# Mutating a minibinder against an AcrR family regulator

A methionine on a loop beside two helices marks the binding site on this target, an AcrR family transcriptional regulator. The design facing it was a helical minibinder of 70 residues. All structures and binding outcomes here came from computation, and none was measured.

Target sequence: MATVEKVTEKTSSRAILLRAAADLMIERGTIEVSLNEIAQRSQLNSALVKYYFGSKNGLMLALVEDVLGPGLEQLKGLVEMDLPVVEKLKLHIKGIINVYFRYPFVNRLIHAMLMEQELAIKVSEKISKPLAETQRQLLQQGMDSGQFKHIDPMMFYFIVLGACDQLFFGQHVLNHAFGIERIDEDLKRAYTNALLDMVLGGILTEEGQRA

Starting binder: MSRRSRRDEIRLKDAIAFLKWVFKLFGDDDDEDMEMIKRVHRALLKQIPEEDREILRDVYNDLKEYYRNR

In silico complex, binder last:
């Protein structure tokens, strides 16, 4: 077998449609894209969108799963990796922020889906629950080693994900209250460092600070 | 003193997938992110079978060159 890319040379129409949706949302800076626009961008029949996703809601859920799935796999990998647990926590938080920085539409999709009861249930089951469980495993490693204070994994999930998300949701506040026109690499790094200082200052024991 | 719990082996395919992911997110970034990627690579090398380590090194170097030239 040559490369992984060569093995998947017949990239599925499903994957092509998801890529087209993501590219349009990134280019336009909004989640307001139509199924017809996605079909046109992908050069595929618009009937395929209904076939694979059923609806725009189904496409939005599939897109969020596609964007966030690698981040969950990263966290599972970190749990198994032979790295200091404080480094694992830093990598996880940096990873979340980088996903939101590179795919700014994803947090807007999640917020939109959480406003719909059926979609909110699916997001909770397919995304939130497996992420929170894997975070619990990482936190348990830190607590078991004496490097983390006791922390409720549910509190960690909501506080940390909310903080990672808030900057990218607040683009109008940045502009009109703080005079910042866009989130660039320097702002992302400054935000990341500030968030890590706050979280680590609250979670680490003295042993964890010395590690 | 008891031995540390061992996670002696991560499968090569999982290590490669993890490196690809880390480079995708951090590979265009500055020197601090490259140092982080180096630490991840070293940790993965220690946790895969010895016979697979040269393959992972080759993958790392290919990814490093790809993202350096973007």
């Amino acid at each position: 077998m040559a490369t992984v890319e060569k093995v998947t040379e017949k990239t599925s129409s499903r994957a092509i449609l998801l890529r087209a949706a993501a590219d349009l949302m990134i280019e336009r800076g909004t989640i307001e894209v139509s199924l017809n626009e996605i079909a046109q961008r992908s050069q595929l029949n618009s009937a395929l969108v209904k076939y694979y996703f059923g609806s725009k809601n189904g496409l939005m859920l599939a897109l969020v799963e596609d964007v966030l799935g690698p981040g969950l796999e990263q966290l599972k990998g970190l749990v198994e990796m032979d790295l200091p647990v404080v480094e694992k926590l830093k990598l996880h938080i940096k990873g979340i922020i980088n996903v939101y920085f590179r795919y700014p539409f994803v947090n807007r999709l999640i917020h939109a889906m959480l406003m719909e009861q059926e979609l909110a249930i699916k997001v909770s089951e397919k995304i939130s629950k497996p992420l929170a469980e894997t975070q619990r495993q990482l936190l348990q490693q830190g607590m078991d080693s004496g490097q983390f204070k006791h922390i409720d994994p549910m509190m960690f999930y909501f506080i940390v994900l909310g903080a990672c998300d808030q900057l990218f949701f607040g683009q109008h506040v940045l502009n009109h209250a703080f005079g910042i026109e866009r989130i660039d690499e320097d702002l992302k790094r400054a935000y990341t460092n500030a968030l890590l200082d706050m979280v680590l200052g609250g979670i680490l024991t003295e042993e964890g600070q010395r590690a | 003193m008891s031995r540390r719990s061992r996670r002696d082996e991560i499968r090569l395919k999982d290590a490669i997938a993890f490196l690809k992911w880390v480079f995708k997110l951090f590979g265009d970034d500055d020197d601090e992110d490259m140092e982080m990627i180096k630490r991840v690579h070293r940790a993965l090398l220690k946790q895969i079978p010895e016979e697979d380590r040269e393959i992972l090194r080759d993958v790392y170097n290919d990814l490093k060159e790809y993202y350096r030239n973007r």

That methionine, target Met81, initially lay against binder Phe18 in helix 1 and Val40, Ala43, Leu44 and Gln47 in helix 2. Each step below mutated the binder, starting from the best design so far, and was judged against that design.

## Step 1: lysine 20 to threonine, aspartate 28 to glutamate, alanine 43 to arginine

Binder Ala43 rested on target Met81 and Leu83, while Lys20 and Asp28 had no lasting contacts. The variant was predicted to associate far less readily and was discarded. No reliable bound arrangement emerged. Arginine may have been too large for alanine's snug hydrophobic spot, though it was not tested alone.

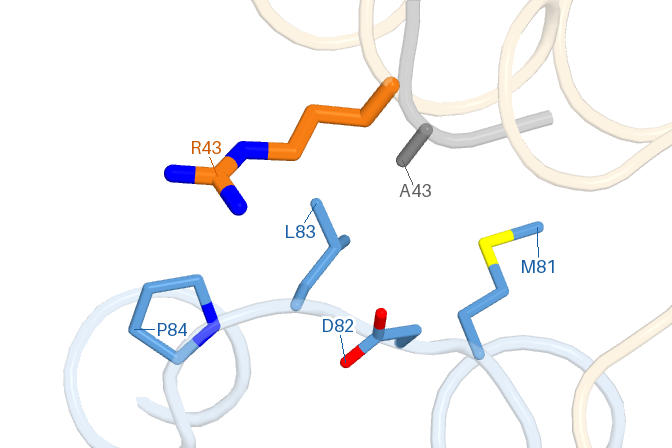
Alanine 43 to arginine, with the old side chain gray, the new one orange, and target Met81, Asp82, Leu83 and Pro84 blue. Dashes in these pictures mark polar contacts in a single prediction; some don't hold up in repeat predictions, and the text doesn't count them.

## Step 2: arginine 7 to glutamine, glutamate 32 to tyrosine, arginine 39 to leucine, valine 40 to isoleucine

Binder Glu32 and Arg39 formed salt bridges with target Lys94 and Glu87, respectively. Val40 touched target Met81, and Arg7 had no partner. The computed effect was unfavorable, and the mutations were dropped. The binder shifted, with Ile40 reaching target Met81, Leu83 and Leu91, but Tyr32 and Leu39 only grazed the surface. The added packing perhaps failed to repay the lost salt bridges.

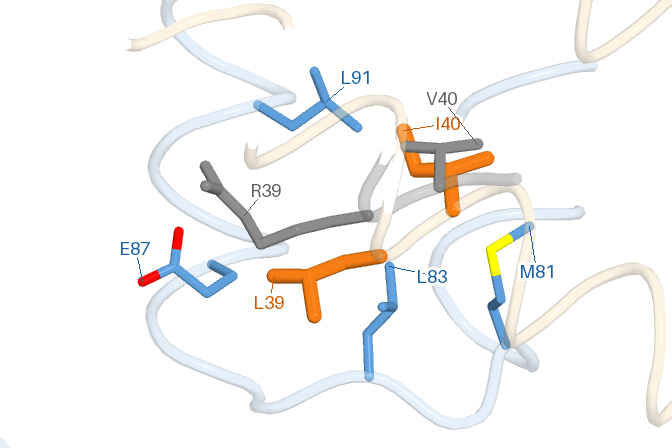
Valine 40 to isoleucine and arginine 39 to leucine, with target Met81, Leu83, Glu87 and Leu91.

## Step 3: tryptophan 21 to glutamine, leucine 25 to aspartate, aspartate 29 to tyrosine, aspartate 33 to arginine

Binder Trp21 covered target Pro70, Gly71 and Gln74, and Leu25 met target Val99. Asp29 and Asp33 paired with target Lys188 and Arg189. The modelled interface was far less stable, and the variant, which could not be placed reliably, was rejected. It plausibly both lost hydrophobic packing and brought a positive charge against target Arg189.

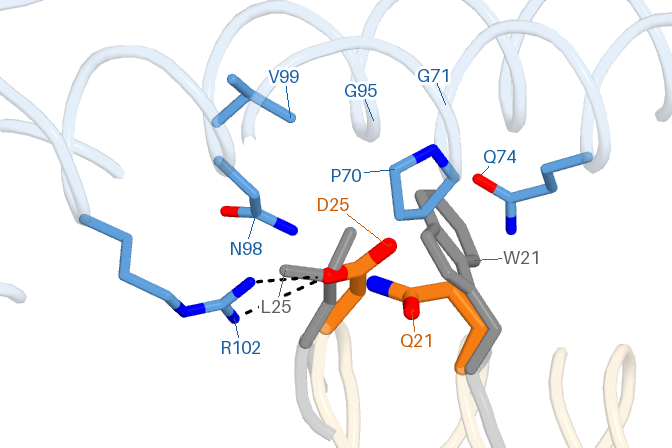
Leucine 25 to aspartate and tryptophan 21 to glutamine, with target Pro70, Gln74 and Val99.

## Step 4: lysine 24 to arginine, phenylalanine 26 to isoleucine, glutamate 32 to aspartate

Binder Lys24 made a backbone hydrogen bond to target Arg102, Phe26 lay on target Lys94 and Asn98, and Glu32 paired with that same lysine. Computationally, the variant bound comparably and was not kept. In a shifted pose, Arg24 brushed target Arg102, Ile26 retained target Lys94, and Asp32 lost contact. New packing by binder Leu25 may have compensated.

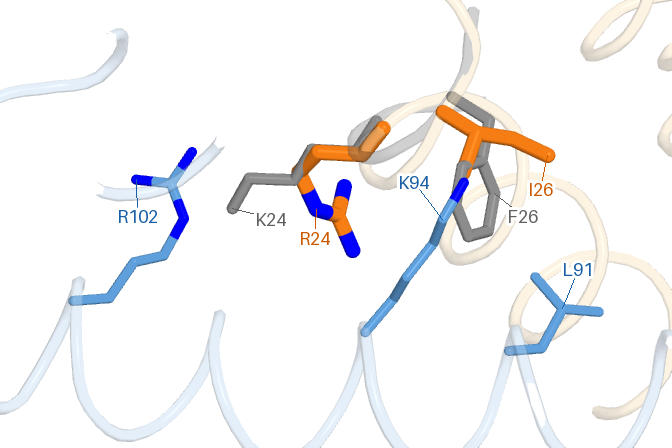
Phenylalanine 26 to isoleucine and lysine 24 to arginine, with the old binder overlaid on the new pose beside target Leu91, Lys94 and Arg102.

## Step 5: arginine 42 to glutamate, lysine 46 to arginine

Neither original residue, both in binder helix 2, touched the target steadily. The predicted interaction gained strength, and this became the best design so far. Arg46 formed a salt bridge with target Asp82 and hydrogen-bonded to its backbone, while Glu42 found no partner. Arginine's broad guanidinium group can serve both roles, making it the likelier contributor, although the mutations were not separated.

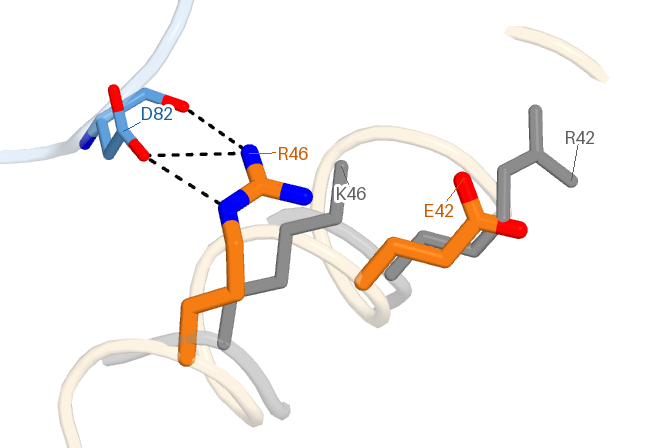
Lysine 46 to arginine and arginine 42 to glutamate, with target Asp82.

## Step 6: arginine 6 to glutamate, lysine 24 to phenylalanine, aspartate 28 to arginine, arginine 39 to lysine

Binder Lys24 and Asp28 sat near like charges, target Arg102 and Glu185. Arg39 paired with target Glu87, and Arg6 had no partner. Binding was expected to get neither stronger nor weaker, so nothing was retained. Phe24 lay against target Arg102 and Tyr103, and Lys39 preserved the salt bridge. The contacts did not explain why easing repulsion brought no gain.

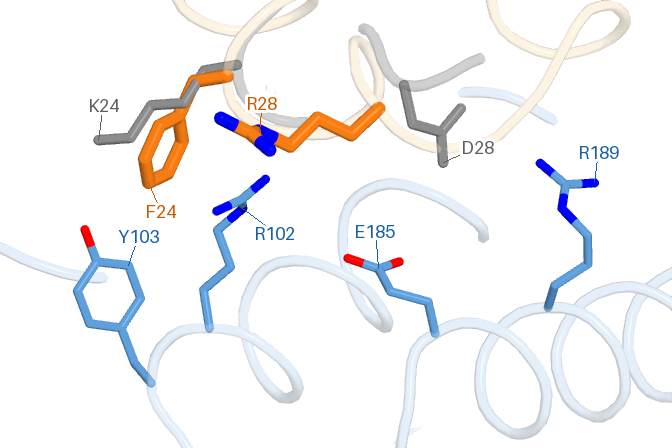
Lysine 24 to phenylalanine and aspartate 28 to arginine, with target Arg102, Tyr103, Glu185 and Arg189.

## Step 7: alanine 17 to serine, lysine 20 to histidine, phenylalanine 26 to asparagine, isoleucine 55 to threonine

Binder Phe26 contacted target Leu91, Lys94 and Asn98, Ala17 grazed target Gln74, and the others had no steady partners. The variant was predicted to associate about as readily and was set aside. The pose moved, and Asn26 hydrogen-bonded to target Lys94. This bond and new contacts from binder Trp21 may have offset the missing ring.

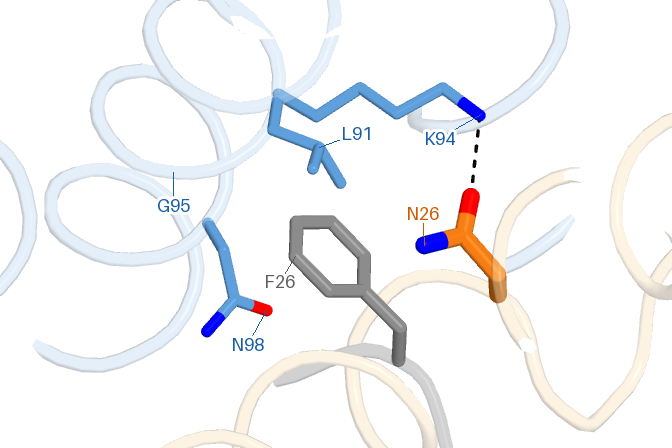
Phenylalanine 26 to asparagine, with target Leu91, Lys94, Gly95 and Asn98.

## Step 8: aspartate 30 to asparagine, leucine 44 to isoleucine, arginine 46 to glutamate

Binder Asp30 and Arg46 formed salt bridges with target Arg189 and Asp82, and Leu44 leaned on target Met81. The prediction was strongly unfavorable, and the variant was dropped. Ile44 preserved the packing, but both bridges vanished. Their loss, together with an acid placed near target Asp82, was the probable cost.

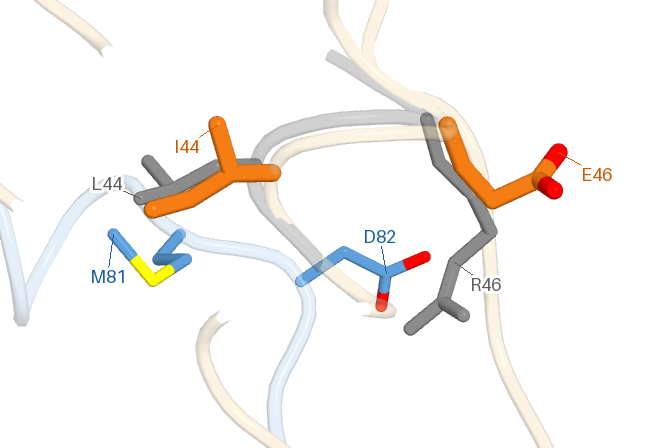
Leucine 44 to isoleucine and arginine 46 to glutamate, with target Met81 and Asp82.

## Step 9: leucine 25 to alanine, aspartate 30 to tyrosine, valine 40 to serine, alanine 43 to methionine

Binder Leu25 touched target Asn98, and Asp30 paired with target Arg189. Ala43 sat on target Met81 and Leu83, which Val40 skimmed. The interface was computed to be much less stable, and the mutations were discarded. No dependable pose remained. Shrinking two hydrophobic residues while enlarging another could have left gaps alongside crowding.

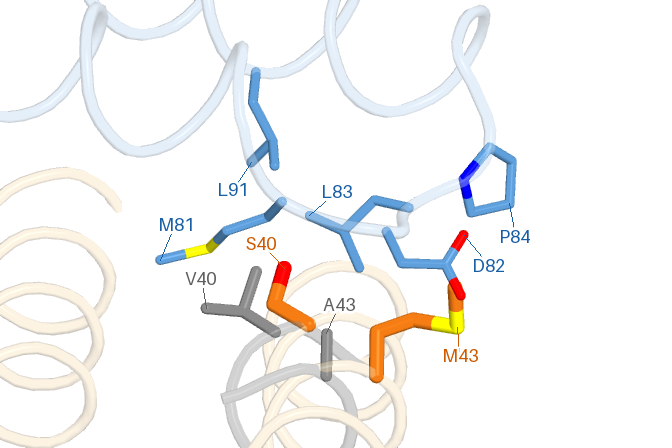
Alanine 43 to methionine and valine 40 to serine, with target Met81, Leu83 and Leu91.

## Step 10: leucine 25 to histidine, alanine 43 to lysine, arginine 46 to histidine

Binder Leu25 met target Asn98, Ala43 met target Met81 and Leu83, and Arg46 held target Asp82. Computationally, the variant bound far less favorably and was rejected. Its position on the target was uncertain. Polar groups probably suited neither packing site, and a mostly neutral histidine would replace arginine's salt bridge poorly.

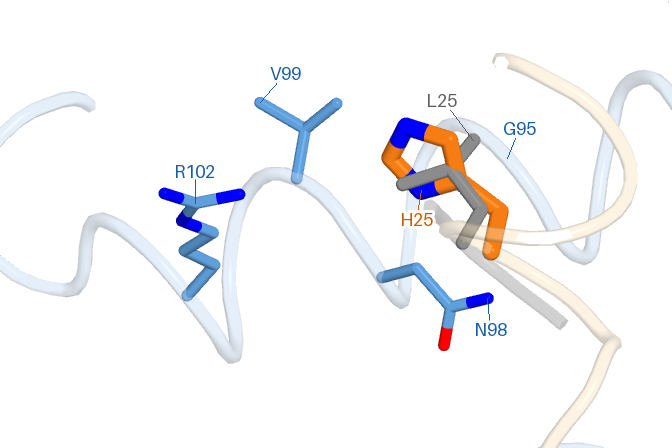
Leucine 25 to histidine, with target Gly95, Asn98, Val99 and Arg102.

## Step 11: isoleucine 10 to glutamine, lysine 24 to histidine, arginine 39 to lysine, leucine 44 to lysine

Binder Lys24 pressed against the similarly charged target Arg102, Arg39 paired with target Glu87, and Leu44 touched target Met81. Ile10 had no partner. The modelled interaction gained strength, and all four mutations were carried forward.

His24 made a backbone hydrogen bond to target Arg102 and also bonded to target Tyr103, plausibly with less repulsion. Lys44 still lay on target Met81 and hydrogen-bonded to the backbone of target Gly77, as suits a hydrocarbon chain tipped with an amine. Together these may have outweighed the salt bridge lost at binder position 39.

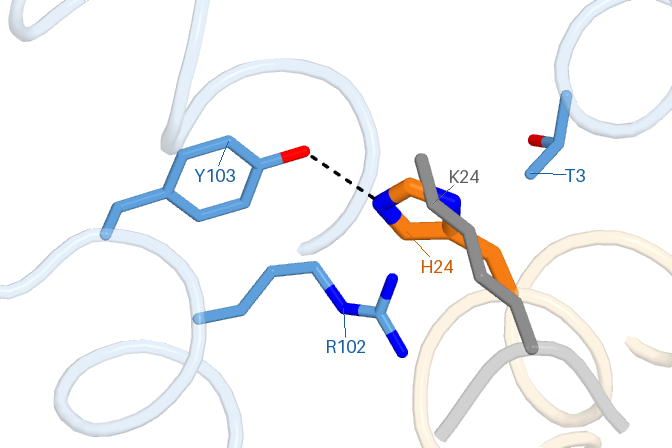
Lysine 24 to histidine, with target Thr3, Arg102 and Tyr103.

## Step 12: aspartate 62 to leucine, leucine 63 to isoleucine, arginine 70 to glutamine

In binder helix 3, Asp62 grazed target Met1 and Leu63 had no partner. The binder's terminal Arg70 lay near target Arg102. Binding was expected to get much weaker, and the variant was dropped. None of the new residues contacted the target steadily, while binder Phe18 and Lys44 lost hydrogen bonds. Altered packing within the binder was possible, but the contacts did not explain so large a loss.

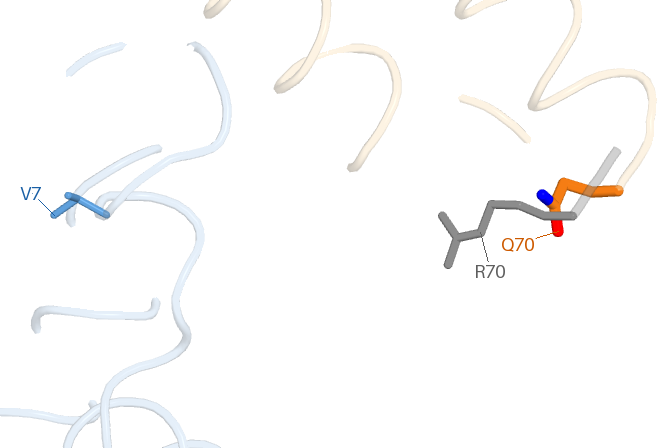
Arginine 70 to glutamine, with target Val7.

## Step 13: leucine 25 to glycine, aspartate 30 to glutamate, lysine 44 to arginine, leucine 63 to glycine

Binder Leu25 engaged target Gly95 and Asn98, Asp30 held target Arg189, and Lys44 met target Gly77 and Met81. Leu63 had no partner. The variant was predicted to associate much less readily and was discarded. No trustworthy complex emerged. The glycines removed hydrophobic bulk and may have loosened two binder helices.

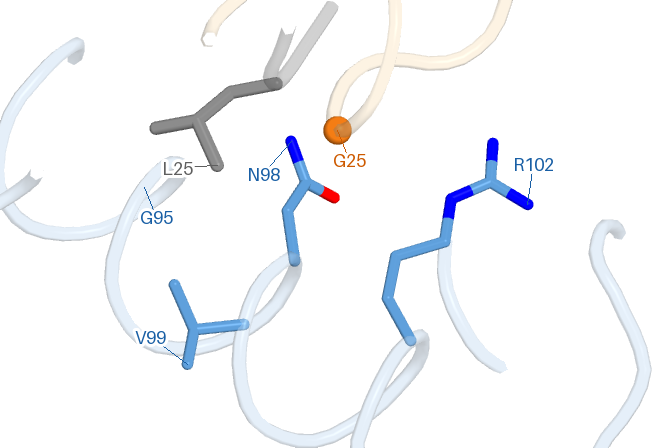
Leucine 25 to glycine, with target Gly95, Asn98, Val99 and Arg102.

## Step 14: arginine 11 to lysine, alanine 17 to serine

In binder helix 1, Arg11 had no lasting contact and Ala17 brushed target Gln74. The computed effect was unfavorable, so neither mutation stayed. The replacements behaved much like the originals, yet binder Phe18 and Lys44 lost hydrogen bonds to target Gln74 and Gly77. The cause was unclear, particularly as Ser17 had been tolerated in step 7.

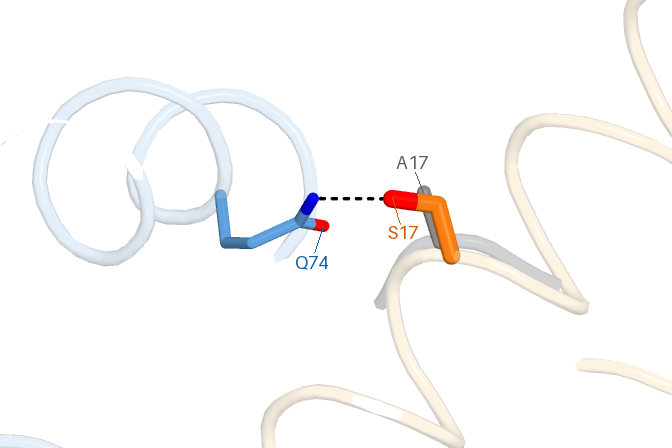
Alanine 17 to serine, with target Gln74.

## Step 15: phenylalanine 18 to glutamate, leucine 25 to glutamine, tyrosine 67 to glycine

Binder Phe18 nestled among target Gln74, Gly77, Leu78 and Met81, and Leu25 met target Gly95 and Asn98. Tyr67 had no partner. The predicted interface was far less stable, and the variant was rejected. It had no convincing bound pose, plausibly because burying charged and polar groups in place of hydrophobic ones is costly.

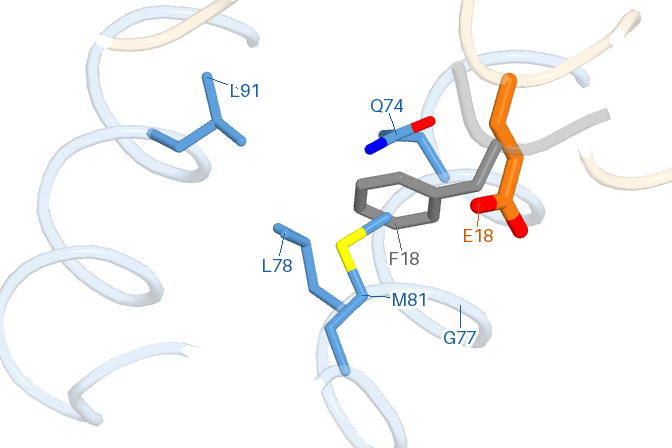
Phenylalanine 18 to glutamate, with target Gln74, Gly77, Leu78, Met81 and Leu91.

## Step 16: aspartate 29 to glycine, glutamate 65 to aspartate, arginine 70 to glutamine

Binder Asp29, in a loop, bonded to target Asn98 and Lys188 but sat near the negative target Glu185. Binder Arg70 lay near the positive target Arg102, and Glu65 had no partner. Computationally, the variant bound more favorably, and all three mutations were kept. None of the new residues touched the target steadily. Reduced repulsion or a more relaxed loop may have helped, but neither was isolated.

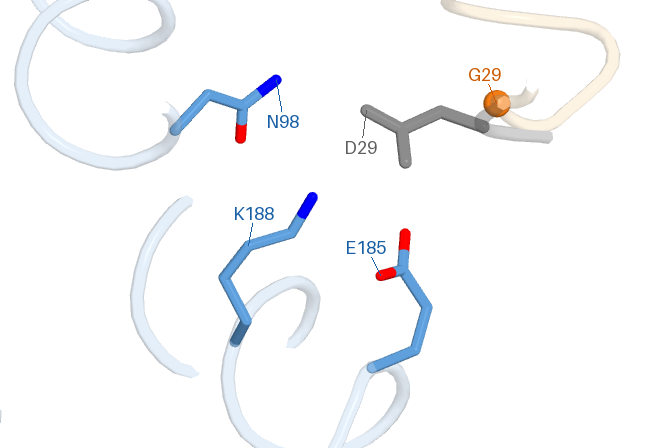
Aspartate 29 to glycine, with target Asn98, Glu185 and Lys188.

## The resulting design

The best design overall combined the mutations of steps 5, 11 and 16. It was predicted to bind far better than the starting binder, with a confidently modelled interface.

Final binder: MSRRSRRDEQRLKDAIAFLKWVFHLFGDGDDEDMEMIKKVHEAKLRQIPEEDREILRDVYNDLKDYYRNQ

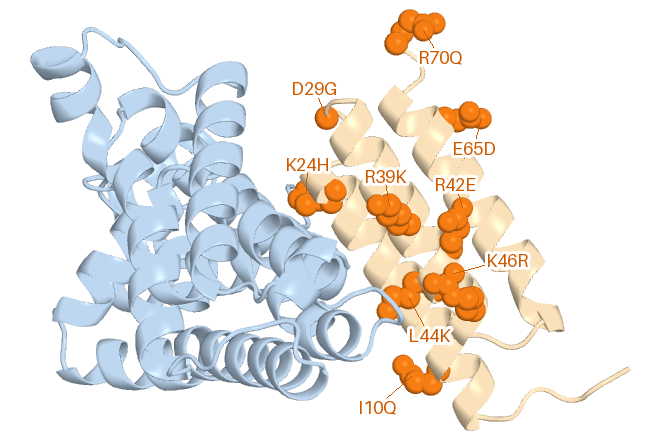
The whole final complex, with the target pale blue, the binder pale orange, and side chains that differ from the start as orange spheres.

## What this target wants from a binder

The predictions favored a hydrophobic center: binder Phe18 against target Leu78 and Met81, Trp21 over target Gln74, Leu25 against target Gly95 and Val99, and Val40 and a small Ala43 around target Met81. Every variant that replaced Leu25 or enlarged Ala43 lost its pose, although each carried other mutations. Binder position 26 was more forgiving.

Around that center, they favored hydrogen-bonding and complementary side chains: binder His24 by target Arg102 and Tyr103, Lys44 by target Gly77, Arg46 and Gln47 by target Asp82, and Asp30 by target Arg189. They argued against polar replacements at binder positions 18 and 25, bulk at 43, glycine within helices, and an acid facing target Asp82.